# Mutations in a minibinder against endoribonuclease YbeY

The target was endoribonuclease YbeY.

Target sequence: MRIDITVDKEFKKSLSVPWLRAIARRILIAQCAEASSEVGIYITGQDKIRELNRVYRKKDCPTDVLSFSFFVKEASADATTHPDFPPALNGGINLGEVVISLPQAEIQAAEYGHSLKRELARLLIHGIMHLLGFDHEIEADAVIMEDRELQILKTLESELS

Starting binder sequence: EDRYEYELHIEAEIVEELSDDESLVRSDFRRIWRDKETGEEIIRDYTAYHVAKEGGPPTANLYGVVENQ

Folding the sequences together gives this model.
């Protein structure tokens, strides 16, 4: 399992990349991702994520997380990278990229009254579930997704203090 | 895994307005892995498309992906 992380220079001292990688690995394992899976994680600020949000969702405001899915589920049971997508660096499944605004995560952690680590884990669970094809446009699917997110978050609690 | 330093560059632009609330978006990704031992870089450049909709989900399901070079 390959977890590729980049952090904008201004935030490199604000979080532990080894910690974030360990959390992302546990999320992927909890979701039964293929052992050869690859995911990219990009930690950025309000300006970059606002720019992406404006173009991708037609909303000119910051957001907390965006997902760019390379992963396409076939009608069959097999989970594979789309035929037109290049494979992961090691020939495995390329899930895509999760982009998180660290400043927005800090604001939300303070607002919700929990640690930054807990908020980052929550956002990362949400982003990875989207890469794996979970959808919350329909209320019933949103409830299932939220329950799954909460279950995964509970398994991580020892790492979130 | 810890062998590589990773960089991601994403640039995106609206290339066509499809309707009042939908646009065709082109995204350019540059993914760079630098071997921490040797300094060698692996660079993968992609161009991808999706339809952006006002009020859409916080995800983009990309299609039409072409690896550049």
């Amino acid at each position: 399992m390959r977890i590729d992380i980049t952090v904008d220079k201004e935030f490199k001292k604000s979080l532990s990349v080894p910690w974030l990688r360990a959390i992302a690995r546990r999320i992927l394992i909890a979701q039964c991702a293929e052992a050869s899976s690859e995911v990219g994680i990009y930690i950025t600020g309000q300006d970059k994520i606002r720019e992406l949000n404006r173009v991708y969702r037609k909303k000119d405001c910051p957001t907390d997380v965006l997902s760019f899915s390379f992963f396409v589920k076939e009608a069959s049971a097999d989970a594979t990278t789309h035929p037109d997508f290049p494979p992961a660096l090691n020939g495995g499944i390329n899930l895509g990229e999760v982009v998180i605004s660290l400043p927005q995560a800090e604001i939300q952690a303070a607002e919700y009254g929990h640690s930054l680590k807990r908020e980052l884990a929550r956002l990362l669970i949400h982003g990875i579930m989207h890469l794996l094809g979970f959808d919350h446009e329909i209320e019933a699917d949103a409830v299932i997704m939220e329950d799954r997110e909460l279950q995964i978050l509970k398994t991580l609690e020892s790492e979130l203090s | 895994e810890d062998r590589y330093e990773y960089e991601l560059h994403i640039e995106a632009e609206i290339v066509e307005e499809l309707s009042d609330d939908e646009s065709l978006v082109r995204s350019d990704f540059r993914r760079i892995w630098r071997d921490k031992e040797t300094g060698e870089e692996i660079i993968r450049d992609y161009t991808a498309y999706h339809v952006a909709k006002e009020g859409g989900p916080p995800t983009a399901n990309l299609y039409g992906v072409v690896e550049n070079q």

All structures and binding changes described here were predicted by computation, and none was measured.

## Y4H/L8I

Here Y4H/L8I kept predicted binding steady. In the binder's first strand, His4 largely gave up the packing of Tyr4 against target Arg2. Ile8 lay against target Tyr42 and Glu97, as leucine had, and added a backbone hydrogen bond to target Thr6. The starting design remained the running best.

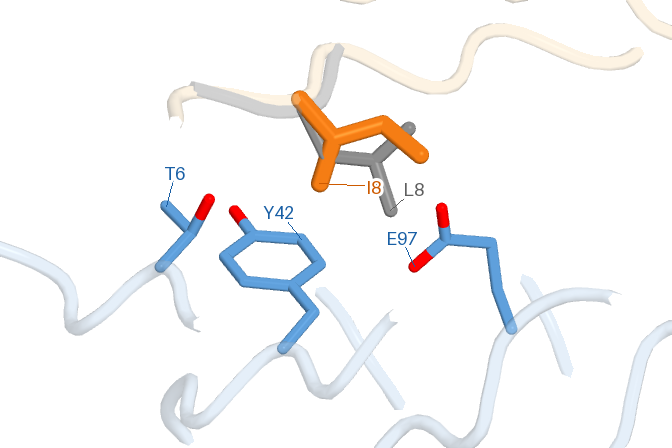
L8I beside target Thr6, Tyr42 and Glu97, with the old side chain gray, the new one orange and target residues blue. The close-ups each come from a single predicted structure, whose polar contacts are dashed; the description keeps to bonds found in a majority of the models.

## I10D/W33H/A60N

After I10D/W33H/A60N, the binder showed a large loss in predicted affinity. Binder Ile10, Trp33 and Ala60 had rested against target Leu52, Leu89 and Tyr56, respectively. The mutant could not be placed reliably, so its contacts were unknown. Putting polar groups at these nonpolar contacts was a plausible cause, and the mutations were discarded.

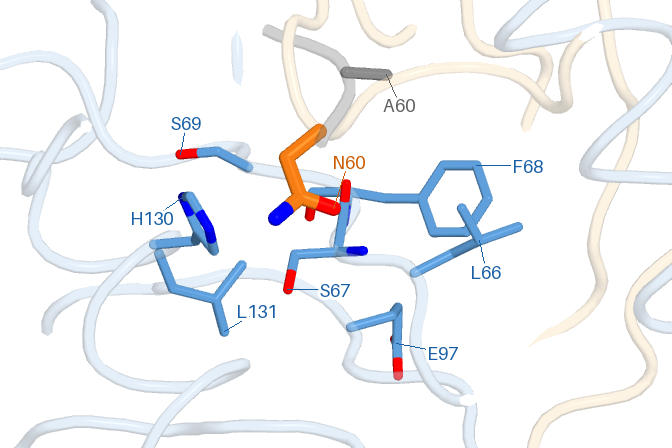
A60N, laid onto the earlier design's pose, near target Leu66, Ser67, Phe68 and Ser69.

## L8F/P58D/A60I

L8F/P58D/A60I favored binding in the prediction, and this mutant became the running best. Binder Phe8 kept the contact with target Tyr42 and Glu97 and gained a backbone hydrogen bond to Thr6. In the loop before the fourth strand, Asp58 traded proline's packing against target Arg57, His130 and His136 for a hydrogen bond to His126. Binder Ile60 preserved that strand's backbone pairing with target Ser67 and Ser69 while reaching Phe68 as well as Tyr56. Fuller hydrophobic packing probably helped, although no mutation could be credited alone.

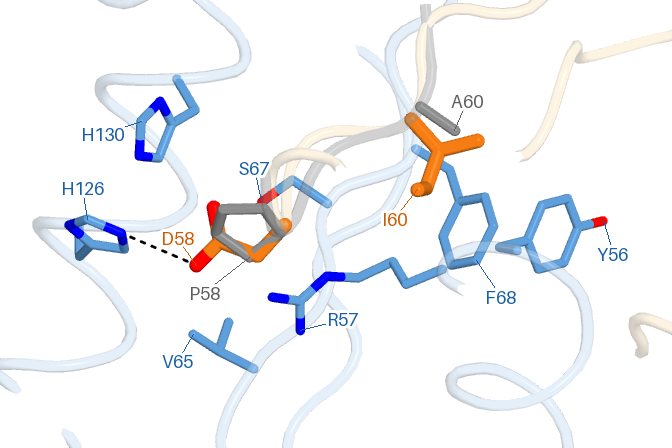
P58D and A60I with target Tyr56, Ser67, Phe68 and His126.

## F8N/Y46R

Against YbeY, F8N/Y46R was computed to be strongly unfavorable. Binder Asn8 hydrogen-bonded to target Glu97 but no longer covered Tyr42. In the third strand, Arg46 extended tyrosine's contact with target Pro86 to Asp84 and Phe85. The new polar contacts apparently could not replace the aromatic rings, and neither mutation was kept.

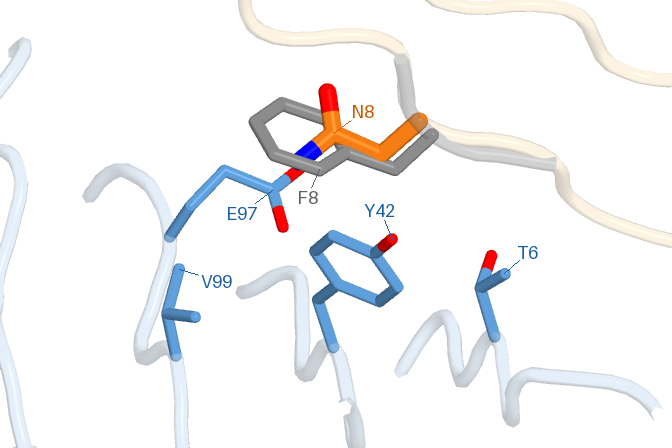
F8N with target Thr6, Tyr42, Glu97 and Val99.

## D2Q/D58Y

The D2Q/D58Y mutant had predicted binding on par with that of the running best. Near the binder's N-terminus, Gln2 exchanged salt bridges to target Arg2 and Arg21 for packing against Arg21 and a hydrogen bond to the Ile3 backbone. Binder Tyr58 left target His126 to lie against Arg57, Thr63 and Leu66. Gains and losses may have balanced, and the running best stood.

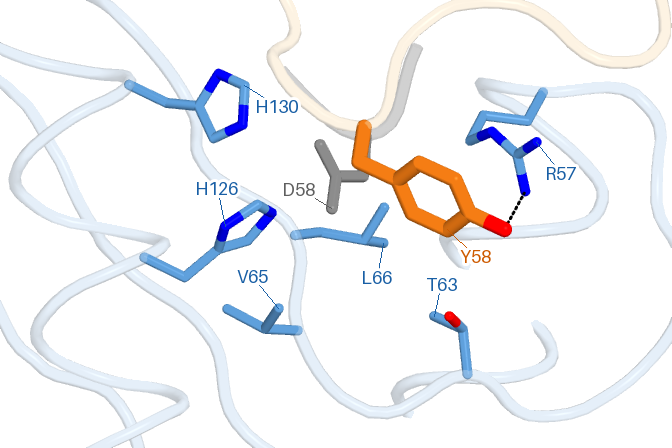
D58Y with target Arg57, Thr63, Leu66 and His126.

## E54K/D58A/I60V

Here E54K/D58A/I60V lowered predicted binding and was dropped. Binder Ala58 lost the hydrogen bond to target His126, while Val60 still touched target Tyr56 and Phe68 with a smaller side chain. Lys54, in a binder loop, brought a positive charge against target Lys58. Any of these changes could have contributed.

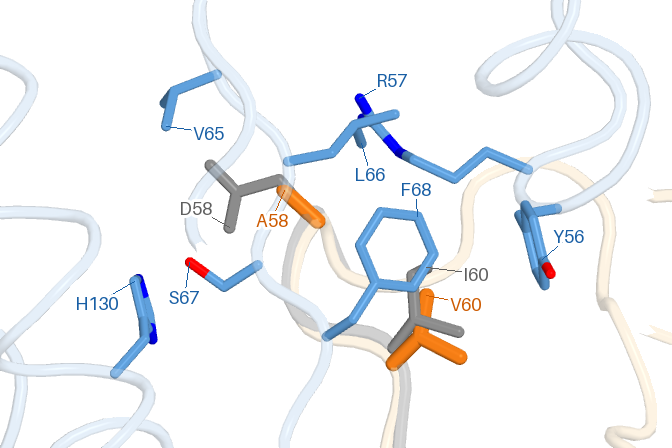
I60V and D58A with target Tyr56, Arg57, Ser67 and Phe68.

## Y6H/F8H/D21K

After Y6H/F8H/D21K, modelled affinity fell far below that of the running best. Binder His6 hydrogen-bonded to target Asp4 but lost tyrosine's contacts with Ile5 and Glu97. Binder His8 still met target Tyr42 and Glu97, and loop position 21 remained peripheral. Since many contacts survived, the greater polarity of the first strand may have mattered. The mutant was set aside.

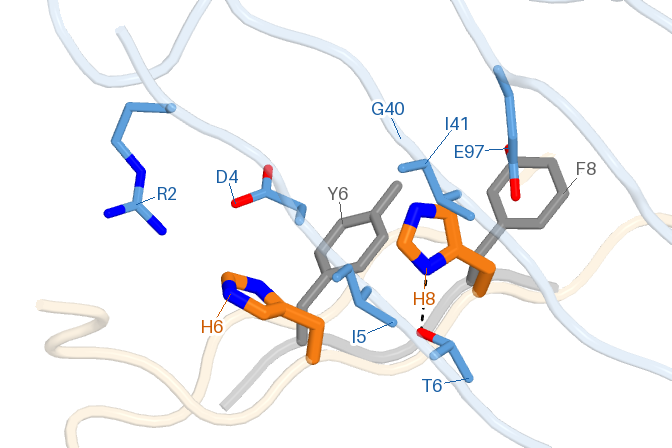
F8H and Y6H with target Asp4, Ile5, Thr6 and Glu97.

## E7Y/I10E/K53E

E7Y/I10E/K53E had a neutral influence on predicted binding and was not adopted. Binder positions 7 and 53 only grazed the target, before and after. Glu10 lost isoleucine's contact with target Phe68 but stayed against Leu52 and Tyr56, hydrogen-bonding to the latter. It also formed a salt bridge with target Lys48 as binder Glu11 lost its own, suggesting an even exchange.

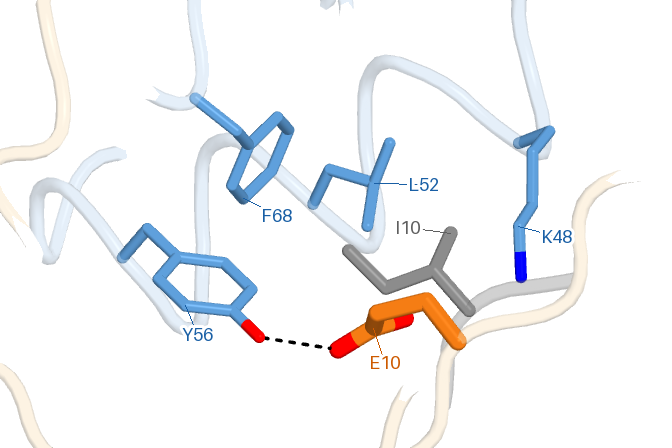
I10E with target Lys48, Leu52, Tyr56 and Phe68.

## F8H/W33Y

For binding to YbeY, F8H/W33Y was predicted to be highly unfavorable. Binder His8 gained a hydrogen bond to target Thr6 but left Tyr42. In the second strand, Tyr33 stayed against target Leu89 and hydrogen-bonded to Glu38 in place of Asp4. The result again suggested that polarity suited position 8 poorly, though W33Y may have shared the cost. Neither mutation was retained.

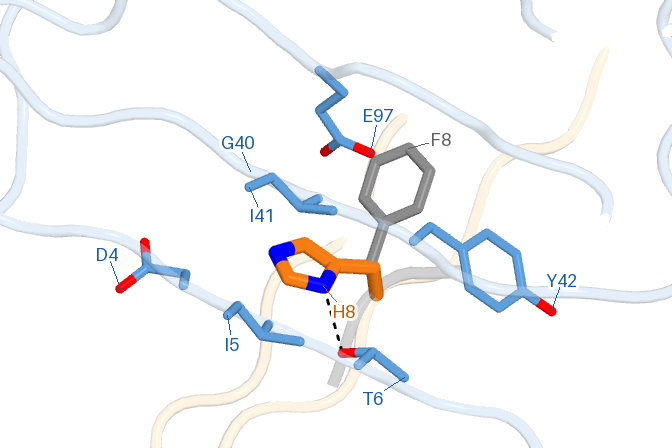
F8H with target Asp4, Thr6, Tyr42 and Glu97.

## F8P/K53R/G56D

The F8P/K53R/G56D mutant was expected to bind far more weakly than the running best and was discarded. Binder Pro8 touched target Tyr42 but lost the Glu97 contact and the backbone hydrogen bond to Thr6. Proline lacks an amide hydrogen and probably disturbed the strand. Binder Arg53 stayed at the margin, and Asp56 kept glycine's backbone bond to target Arg57.

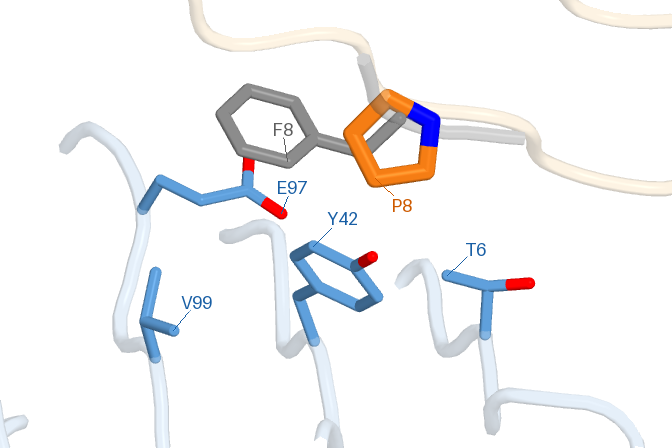
F8P with target Thr6, Tyr42, Glu97 and Val99.

## E7H/Y46L/D58Q

Here E7H/Y46L/D58Q left computed binding about the same, and the running best stood. Binder His7 hardly reached the target, while Leu46 kept the contact with target Pro86 and added Phe70. Binder Gln58 replaced the hydrogen bond to target His126 with others to Thr63, Asp64 and the Val65 backbone. This loop position seemed able to use alternative partners.

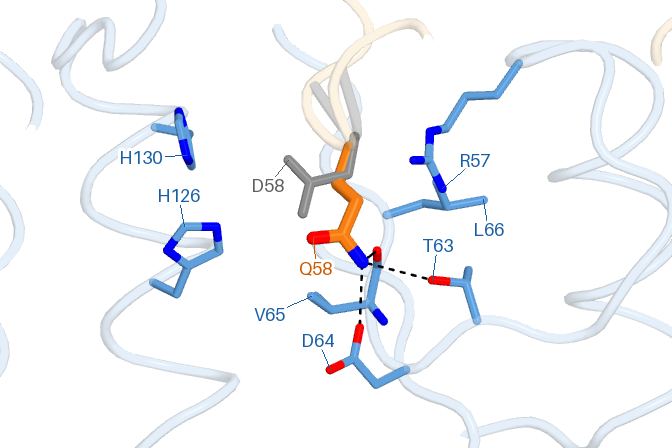
D58Q with target Thr63, Asp64, Val65 and His126.

## V25I/T59R

After V25I/T59R, predicted affinity was level with that of the running best. In the binder's second strand, Ile25 covered target Val55 and Tyr56 just as valine had. Binder Arg59 lost threonine's contact with target Ser67 but remained against His130, now bonding to its backbone. The extra bulk appeared to add little and was not carried forward.

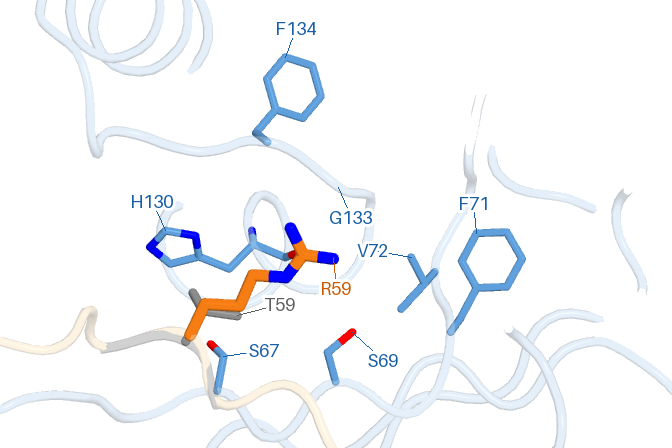
T59R with target Ser67, Ser69 and His130.

## F8N/I10E/D21N

F8N/I10E/D21N strongly disfavored binding in the model and was rejected. Binder Asn8 hydrogen-bonded to target Glu97 but lost Tyr42 and the backbone bond to Thr6. Binder Glu10 only brushed target Lys48 and Leu52, and position 21 stayed peripheral. Because I10E had been tolerated in another combination, F8N was the likelier cause.

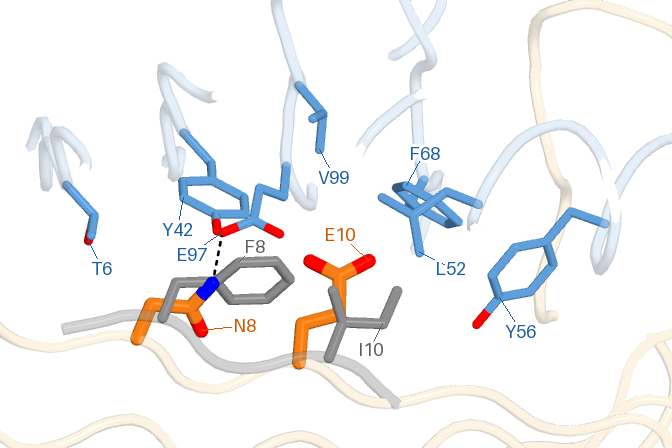
I10E and F8N with target Tyr42, Leu52, Tyr56 and Glu97.

## F8V/D58L

Against the target, F8V/D58L was computed to be unfavorable and was not kept. Binder Val8 still met target Tyr42 and Glu97 but lost the backbone bond to Thr6. Binder Leu58 exchanged the hydrogen bond to target His126 for packing against Arg57. The loss was milder than in mutants with polar residues at position 8, perhaps because valine preserved some hydrophobic cover.

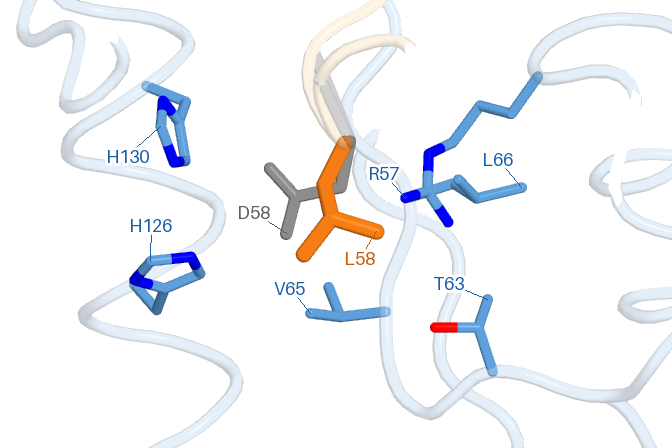
D58L with target Arg57, Leu66, His126 and His130.

## Y6Q/H50V/I60F

The Y6Q/H50V/I60F mutant had weaker predicted binding than the running best and was dropped. Binder Gln6 retained only the contact with target Asp4, and both it and binder Phe8 lacked the earlier backbone bonds to target Thr6. Val50 touched target Tyr56 as histidine had, while Phe60 additionally reached target Arg57 and Leu66. A loosened first strand may have outweighed that added packing.

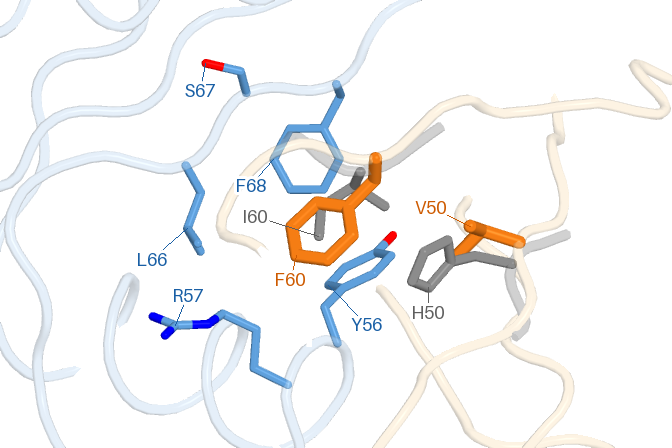
I60F and H50V with target Tyr56, Arg57, Leu66 and Phe68.

## P57S/V65W

Here P57S/V65W raised predicted binding, and both loop mutations were carried forward. Binder Ser57 made a backbone hydrogen bond to target Arg57, which proline had scarcely touched. Whereas binder Val65 had met target Asp84 and Phe85, Trp65 spread across Phe70, Phe85 and Pro86, although binder Leu62 lost its contact with Phe85. The broad indole ring plausibly suited this nonpolar patch, but the mutations were not tested separately.

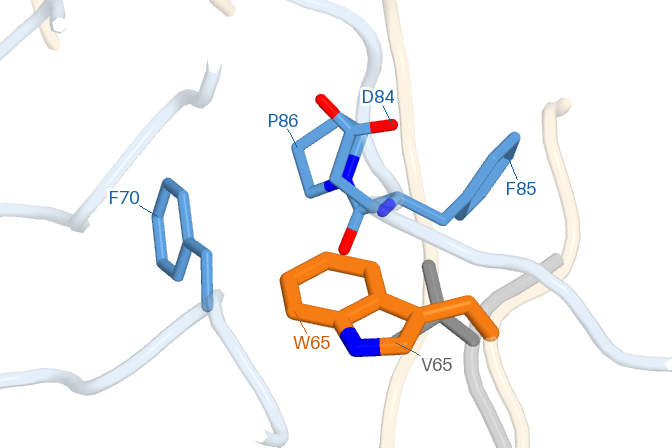
V65W with target Phe70, Asp84, Phe85 and Pro86.

## The resulting design and the target's preferences

The best design overall carried L8F/P57S/P58D/A60I/V65W. It was predicted to bind far better than the starting design, and its interface was modelled with confidence.

Final binder sequence: EDRYEYEFHIEAEIVEELSDDESLVRSDFRRIWRDKETGEEIIRDYTAYHVAKEGGSDTINLYGWVENQ

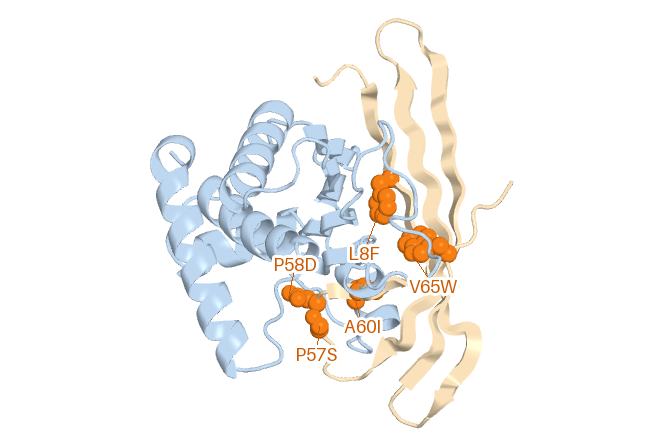
The whole final complex, with the target pale blue, the binder pale orange and the side chains that differ from the start as orange spheres.

The predictions favored a large nonpolar residue at binder position 8, against target Tyr42 and Glu97, with binder Tyr6 alongside and both backbones bonded to target Thr6. They also favored backbone pairing of binder positions 58 and 60 with target Ser67 and Ser69, with Ile60 and Ile10 covering target Tyr56 and Phe68. A broad aromatic side chain at position 65, over target Phe70, Phe85 and Pro86, was favored together with binder Ser57. Position 58 accepted varied hydrogen-bonding side chains, namely aspartate, glutamine and tyrosine.

The predictions argued most consistently against asparagine, histidine or proline at position 8. Replacing binder Tyr6 or Trp33, or putting asparagine, valine or phenylalanine at position 60, also accompanied losses, although always alongside other mutations.